Interviewer: The target is a nucleotidyltransferase from Cyanobacteriota: MSSRTWKLRVRDILIAIESIRQRTSGLTYEAFSKNETLVDSILYKYVVIGEAARQIPEEIQKLAPDVPWRLMNDIRNVIAHEYFQVRLDIVWQGIHEELPLLVEPLQHLLESEAED

The starting nanobody, numbered sequentially along its chain, is: QVQLQESGGGLVQAGGSLRLSCAASGRTAFINAVGWFRQAPGKEREFVATIDSITGSTYYTDSVKGRFTISRDNAKNTVYLQMNSLKPDDTAVYYCAALYSLVEPDTPDPDYDYWGQGTQVTVSS

Here is the predicted structure of the unmutated complex.
């Protein structure tokens, strides 16, 4: 995969993280969990993150080992096949405690001089 | 991505008490539940207790109900197992384990994703 292509996938992840932040800004968990349209849109962004992560080559993933690539890679399958078992309380915790921590490592990865 | 470290094991007389600790580090946001398991010599590892990482709901195997209490301190990312009225049959290596998932497991006995090294508990008669 060319460096241009995997860098686009990393940017897709970063854009999805920002979209989630904007859509959930100022909400309580109760307000989030009762808004079916919002929940569906956030779960879709998690799928986008997972699919983009799947497309990043393993050798590139190794440059950012603190990123939970395996979990991100599995998210797409989990939501597609086990949608009704998704725990919204865990999704909500991830929005506030996990996704923001990904921004800096992923931005550093974009600044990498690695070529595919 | 998650590391678990048990502590608090040791030698205790029957009827005594011990408190085990399980400290979690790394990327803990998607930990669904933390459980305690134990394995006695020559036996299969068995479930002891579990606590939901968000709701705090607990579940215990029958042989420890009323004697063991699982609890958590989220500020310290630590789960405790308070073991009272210990019996020689409680002698085992105790393992902490974490379920790392966005979904509710479809079985009551899911496979846990991360495991600690174990801490020995020995109850003398």
């Amino acid at each position: 995969m060319s460096s241009r292509t995997w860098k686009l996938r990393v940017r897709d992840i970063l854009i999805a993280i920002e979209s989630i932040r904007q859509r959930t800004s100022g909400l309580t968990y109760e307000a989030f969990s009762k808004n079916e349209t919002l929940v569906d849109s956030i779960l879709y962004k998690y799928v986008v993150i997972g699919e983009a992560a799947r497309q990043i080559p393993e050798e590139i993933q190794k440059l950012a080992p603190d990123v939970p690539w395996r979990l991100m890679n599995d998210i797409r399958n989990v939501i597609a096949h086990e949608y009704f078992q998704v725990r919204l309380d865990i999704v909500w915790q991830g929005i506030h405690e996990e996704l923001p921590l990904l921004v800096e490592p992923l931005q550093h990865l974009l600044e990498s001089e690695a070529e595919d | 991505q998650v590391q678990l470290q048990e502590s608090g094991g040791g030698l205790v007389q029957a009827g005594g008490s011990l408190r085990l600790s399980c400290a979690a580090s790394g990327r803990t946001a998607f930990i669904n539940a933390v459980g305690w398991f134990r394995q006695a010599p020559g036996k299969e590892r068995e479930f002891v207790a579990t606590i939901d990482s968000i709701t705090g709901s607990t579940y215990y195997t029958d042989s420890v109900k009323g004697r063991f209490t699982i609890s958590r301190d989220n500020a310290k990312n630590t789960v405790y197992l308070q073991m009272n009225s210990l019996k020689p049959d409680d002698t085992a290596v105790y393992y902490c384990a974490a379920l790392y998932s966005l979904v509710e497991p479809d079985t009551p006995d899911p496979d846990y994703d991360y495991w600690g090294q174990g801490t020995q508990v020995t109850v003398s008669s």

All structures and binding effects here are model predictions, not experimental findings.

Does mutating the binder's phenylalanine 30 to tyrosine enhance affinity?

Designer: Yes, predicted affinity is enhanced. In CDR1, Phe30 rests against the target's Leu71, Ile90, Gly94 and Glu98. Tyrosine keeps those contacts, reaches Ile75 and hydrogen-bonds to Tyr46, so its hydroxyl seems to find a polar partner in a largely greasy pocket. This candidate becomes the template, the best design so far, on which mutations are made.

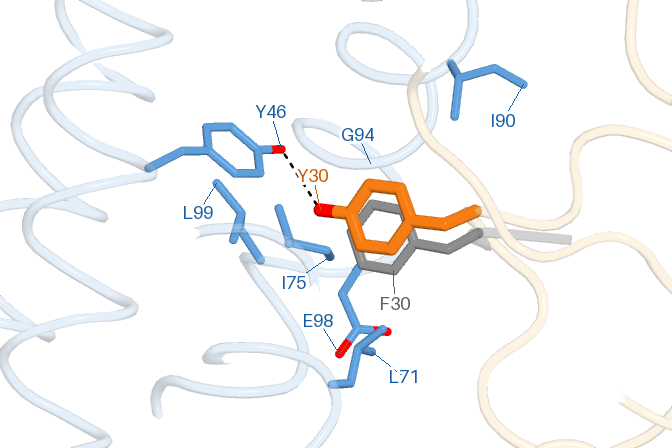
Phenylalanine 30 (gray) to tyrosine (orange), with target residues including Tyr46, Leu71 and Ile90 in blue. Here and below, any dashes link polar atoms that lie close in one sampled model; the text counts only contacts that most of the models share.

Interviewer: Is arginine 27 to proline beneficial for engaging the target?

Designer: No, it is predicted to be detrimental. Arg27 in CDR1 forms a salt bridge with target Glu98 and a hydrogen bond to the Asp66 backbone. Proline touches target Pro68 and Leu71 but makes neither polar link, which probably explains the loss.

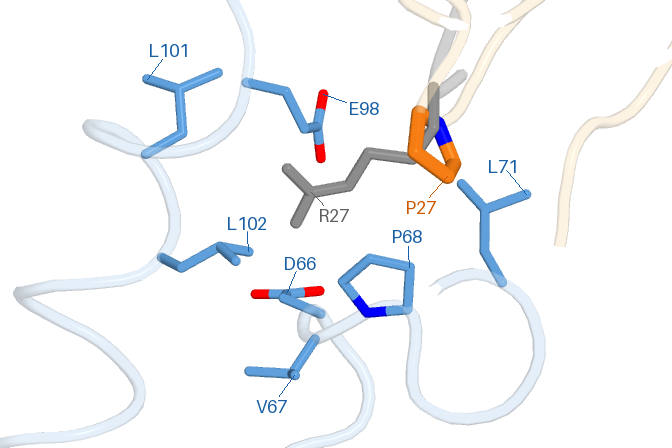
Arginine 27 to proline, near target Asp66, Pro68 and Glu98.

Interviewer: With alanine 29 to isoleucine, does the candidate bind less or more avidly?

Designer: Far less avidly, by prediction. Ala29 in CDR1 lies against target Glu97, its backbone hydrogen-bonded to Gln93. The variant cannot be placed reliably; perhaps a branched side chain is too bulky so near that helix.

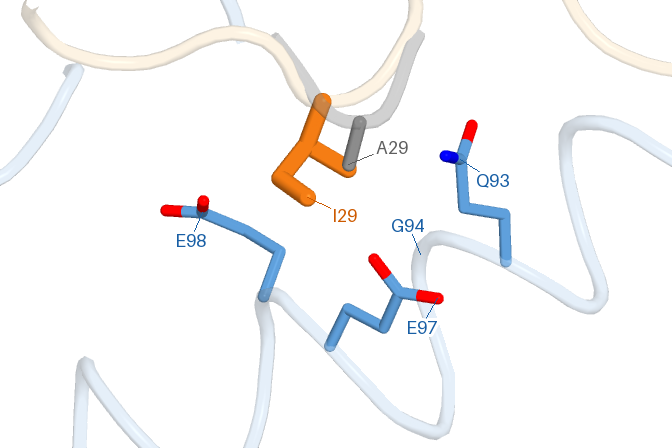
Alanine 29 to isoleucine, beside target Gln93 and Glu97.

Interviewer: Is tyrosine 30 to alanine likely to strengthen binding?

Designer: No, it is expected to weaken it greatly, and no dependable complex emerges. A methyl group presumably leaves the pocket around target Leu71 and Ile90 empty, and it cannot hydrogen-bond to Tyr46.

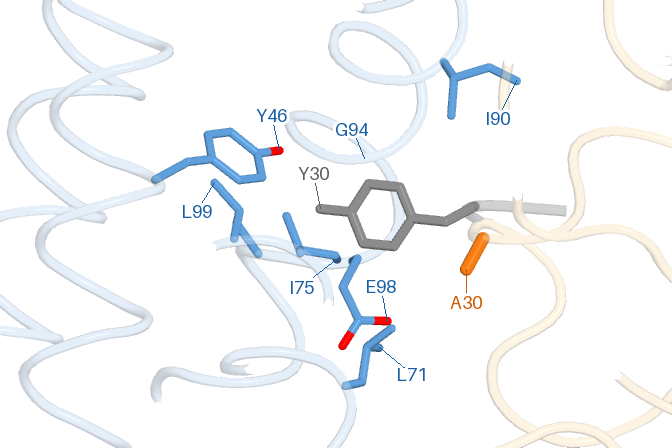
Tyrosine 30 to alanine, overlaid on the template's pose among target Tyr46, Leu71 and Ile90.

Interviewer: Does serine 53 to aspartate enhance affinity over the template?

Designer: No, computed affinity is diminished. Ser53 in CDR2 only grazes target Ile90, and aspartate only grazes Gln93. Such faint contacts don't explain the decline.

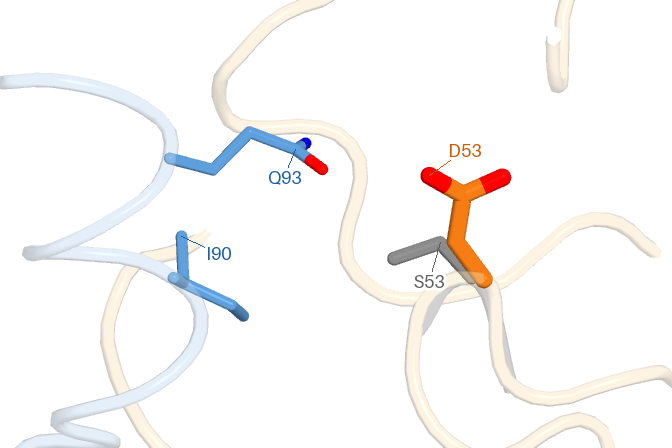
Serine 53 to aspartate, near target Ile90 and Gln93.

Interviewer: Can arginine 27 to glutamine, together with tyrosine 30 to arginine, be regarded as beneficial?

Designer: No, the pair is modelled as highly detrimental, leaving the binding mode uncertain. Glutamine lacks the charge that pairs with target Glu98, while arginine would bring charge into the tyrosine's mostly nonpolar pocket. Either could be responsible.

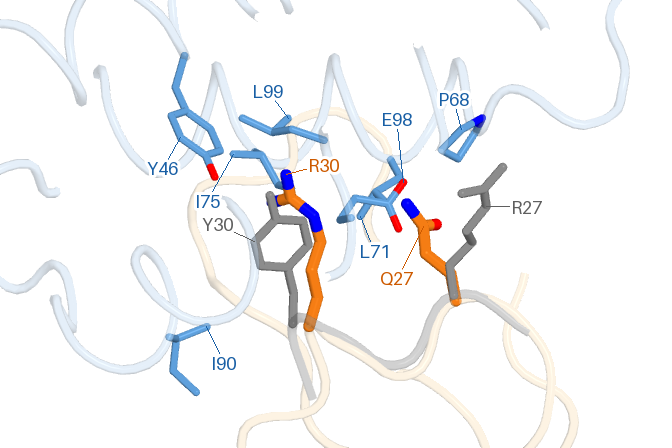
Arginine 27 to glutamine and tyrosine 30 to arginine, overlaid on the template's pose near target Tyr46 and Glu98.

Interviewer: Does leucine 102 to tyrosine make the nanobody bind less or more avidly?

Designer: Much less avidly, the model predicts. The binder's Leu102, in CDR3, nestles among target Ile75, Ile79, Ile90 and Val91, and shares a backbone hydrogen bond with Arg87. Tyrosine yields no trustworthy arrangement, suggesting that its large, polar-tipped ring doesn't fit.

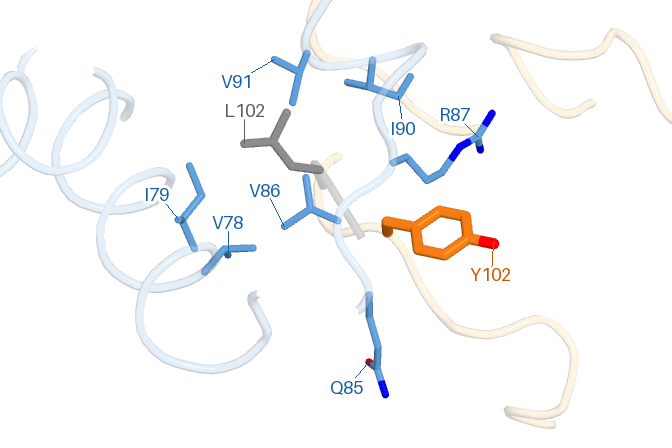
Leucine 102 to tyrosine, overlaid on the template's pose among target Ile79, Ile90 and Val91.

Interviewer: Is arginine 27 to glycine, plus threonine 28 to isoleucine, likely to strengthen binding?

Designer: No, predicted binding weakens. Glycine gives up the links to target Asp66 and Glu98, while position 28 stays peripheral, brushing Gln93 and now Glu97. The binder's Ala29 and Asn32 also lose hydrogen bonds. Removing arginine is a plausible cause, though the mutations aren't separated.

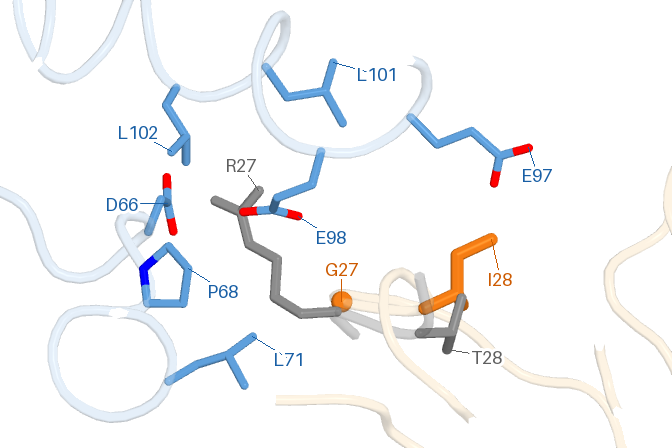
Arginine 27 to glycine and threonine 28 to isoleucine, near target Asp66, Glu97 and Glu98.

Interviewer: Does the serine 101 to leucine candidate show enhanced affinity?

Designer: No, modelled affinity falls. Ser101 in CDR3 hardly meets target Ile90, whereas leucine settles against Val78. However, binder Leu102 loses target Ile75, and binder Glu104 loses its salt bridge to Arg87. The new contact may come at its neighbours' expense.

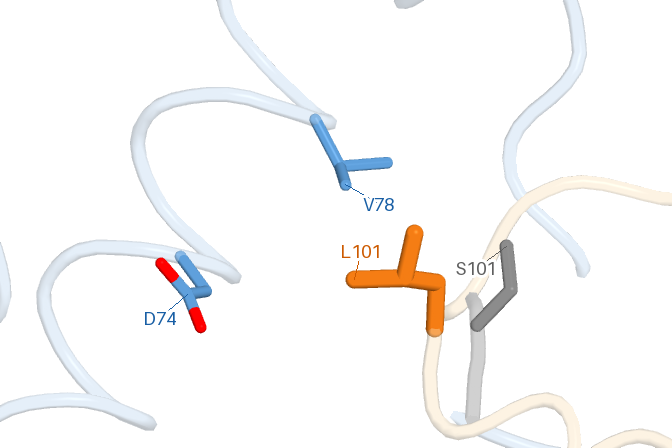
Serine 101 to leucine, beside target Asp74 and Val78.

Interviewer: Is serine 53 to lysine, combined with isoleucine 54 to proline, beneficial?

Designer: No, it is computed to be severely detrimental, with no convincing placement. Ser53 makes little contact, but Ile54 leans on target Asp89 and Ile90. Proline could remove that support and distort CDR2, although the lysine may contribute too.

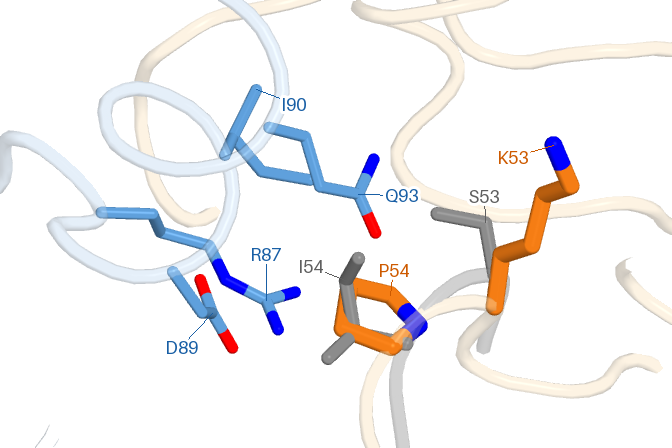
Serine 53 to lysine and isoleucine 54 to proline, near target Asp89, Ile90 and Gln93.

Interviewer: Is binding less or more avid with arginine 27 to glutamate?

Designer: Far less avid in the prediction, which settles on no reliable complex. Reversing the charge probably turns attraction to target Glu98 into repulsion, and it removes the hydrogen-bond donor for the Asp66 backbone.

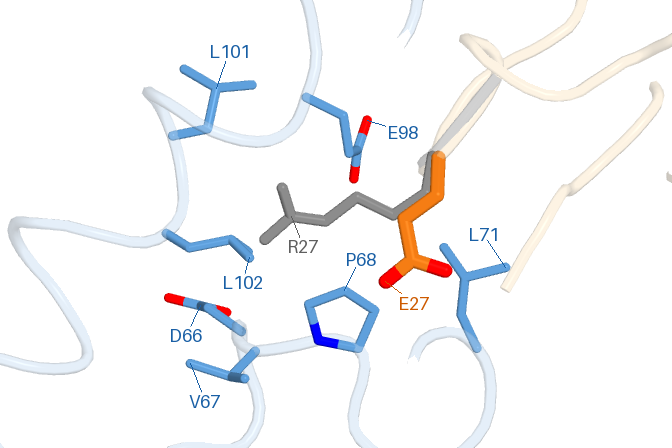
Arginine 27 to glutamate, near target Asp66, Pro68 and Glu98.

Interviewer: Is glutamate 104 to aspartate likely to strengthen binding?

Designer: Yes, a large gain is predicted, and this becomes the template. The shorter CDR3 acid keeps the salt bridge to target Arg87 but loses a backbone hydrogen bond with Gln85. Binder Leu102 gains target Val86, binder Asn32 trades Arg87 for Ile90, and binder Ala29 loses its hydrogen bond to Gln93. A shorter side chain may hold the salt bridge with less loss of freedom, but the contacts alone don't explain so large a gain.

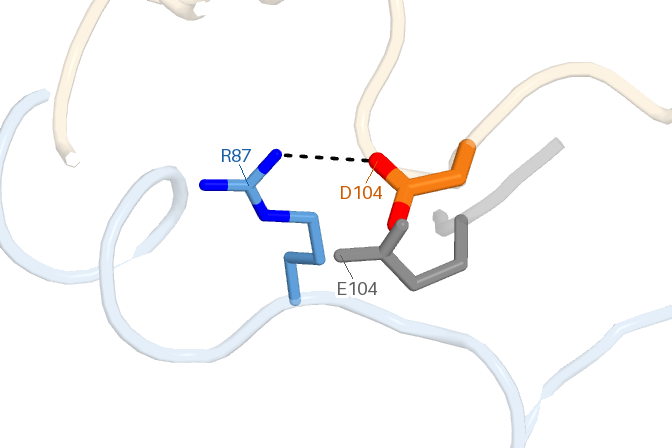
Glutamate 104 to aspartate, beside target Arg87.

Interviewer: Do serine 57 to aspartate and valine 103 to arginine together enhance affinity?

Designer: No, predicted affinity is sharply diminished, and the bound geometry is unresolved. Ser57 in CDR2 has no lasting contact, while Val103 in CDR3 sits against target Glu82, Gln85 and Val86. Arginine might crowd that spot, but neither mutation is assessed alone.

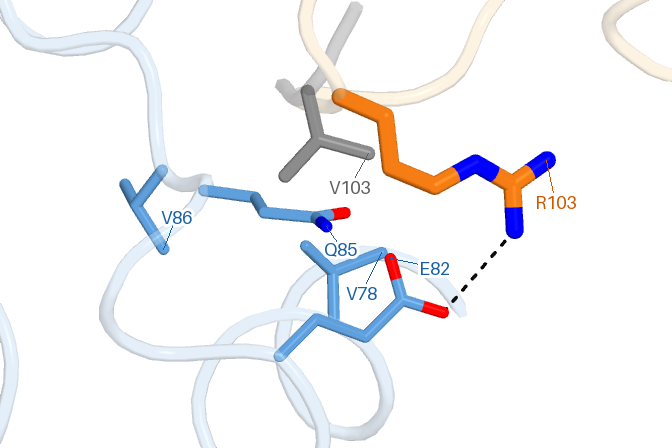
Valine 103 to arginine, near target Glu82, Gln85 and Val86.

Interviewer: Can serine 53 to tryptophan, with tyrosine 100 to phenylalanine, be considered beneficial?

Designer: Yes, the pair is predicted to be beneficial, and both join the template. Trp53 skims target Gln93, where serine had no persistent contact. Phe100 in CDR3 meets target Leu71 just as tyrosine did, and binder Arg27 loses its packing against Glu98 while keeping the salt bridge. These small shifts reveal neither the cause nor which mutation matters.

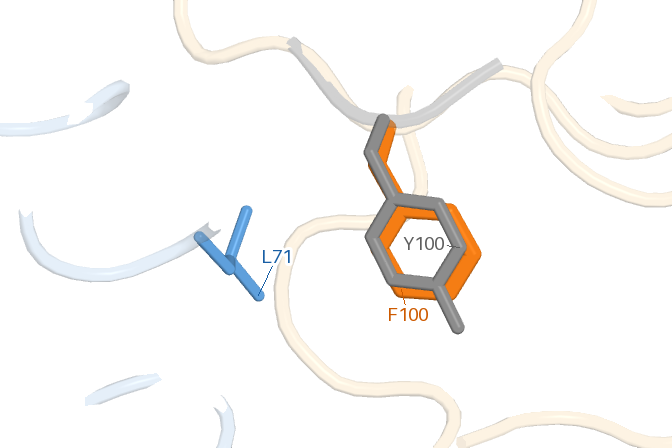
Tyrosine 100 to phenylalanine, beside target Leu71.

Interviewer: With asparagine 32 to phenylalanine and leucine 102 to isoleucine, is binding less or more avid?

Designer: Far less avid, as modelled, with no credible docking. Asn32 in CDR1 and Leu102 in CDR3 both touch target Ile90. A bulky ring could clash there, or isoleucine's earlier branch could fit the leucine's pocket poorly; the pair leaves that open.

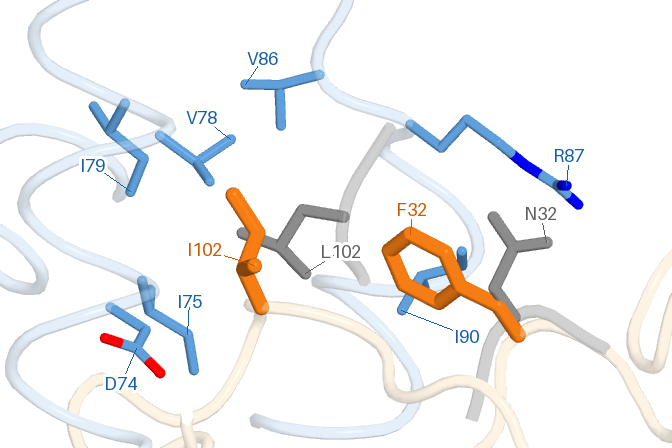
Asparagine 32 to phenylalanine and leucine 102 to isoleucine, overlaid on the template's pose near target Ile75, Arg87 and Ile90.

Interviewer: Is leucine 102 to methionine likely to strengthen binding?

Designer: No, it is expected to weaken it. Methionine keeps most of leucine's contacts, including the backbone bond to target Arg87, and reaches Tyr46, but loses Ile90. A flexible, unbranched chain may fill this pocket less snugly.

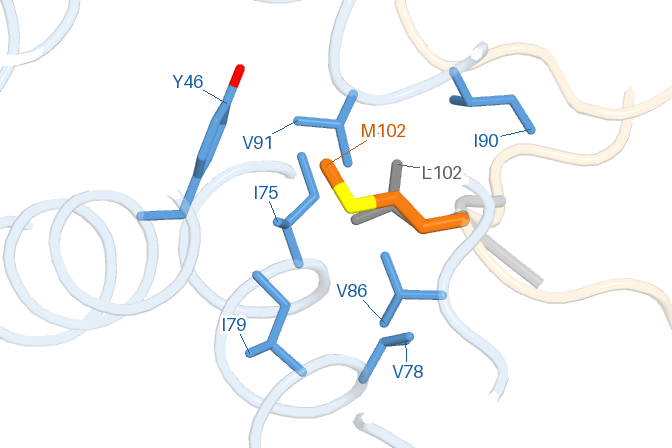
Leucine 102 to methionine, among target Tyr46, Ile75, Ile79 and Ile90.

Interviewer: Which design is best overall?

Designer: The template carrying Tyr30, Trp53, Phe100 and Asp104. It has a confidently modelled interface and is predicted to bind far better than the starting nanobody: QVQLQESGGGLVQAGGSLRLSCAASGRTAYINAVGWFRQAPGKEREFVATIDWITGSTYYTDSVKGRFTISRDNAKNTVYLQMNSLKPDDTAVYYCAALFSLVDPDTPDPDYDYWGQGTQVTVSS

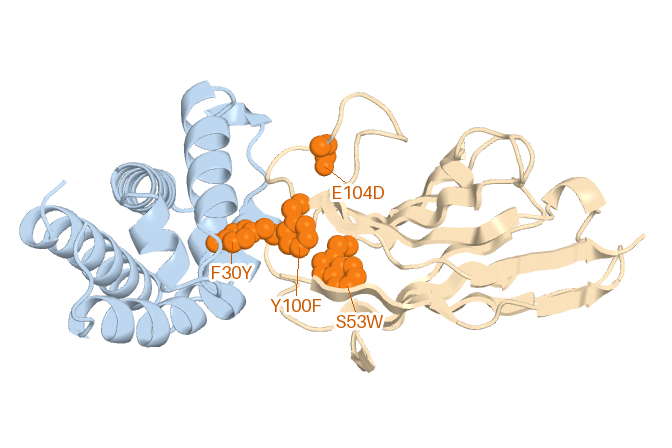
The whole final complex, with the target pale blue, the binder pale orange and the mutated side chains as orange spheres.

Interviewer: What does this target want from a binder?

Designer: The predictions favor two anchors against its hydrophobic helices. One is tyrosine at binder position 30, with its ring against target Leu71 and Ile90 and a hydrogen bond to Tyr46. The other is leucine at binder position 102, among target Ile75, Ile79, Ile90 and Val91.

Around them, they favor complementary charges: Arg27 for target Glu98, and Asp52 and Asp104 for target Arg87, with aspartate strongly preferred to glutamate at 104. The binder's small Ala29 and nonpolar Ile54 and Val103 complete the fit, while Trp53 and Phe100 are supported only as a pair.

They argue against removing or reversing the charge at 27, adding bulk at 29 or 101, losing the ring at 30, placing aspartate at 53, or reshaping the leucine at 102.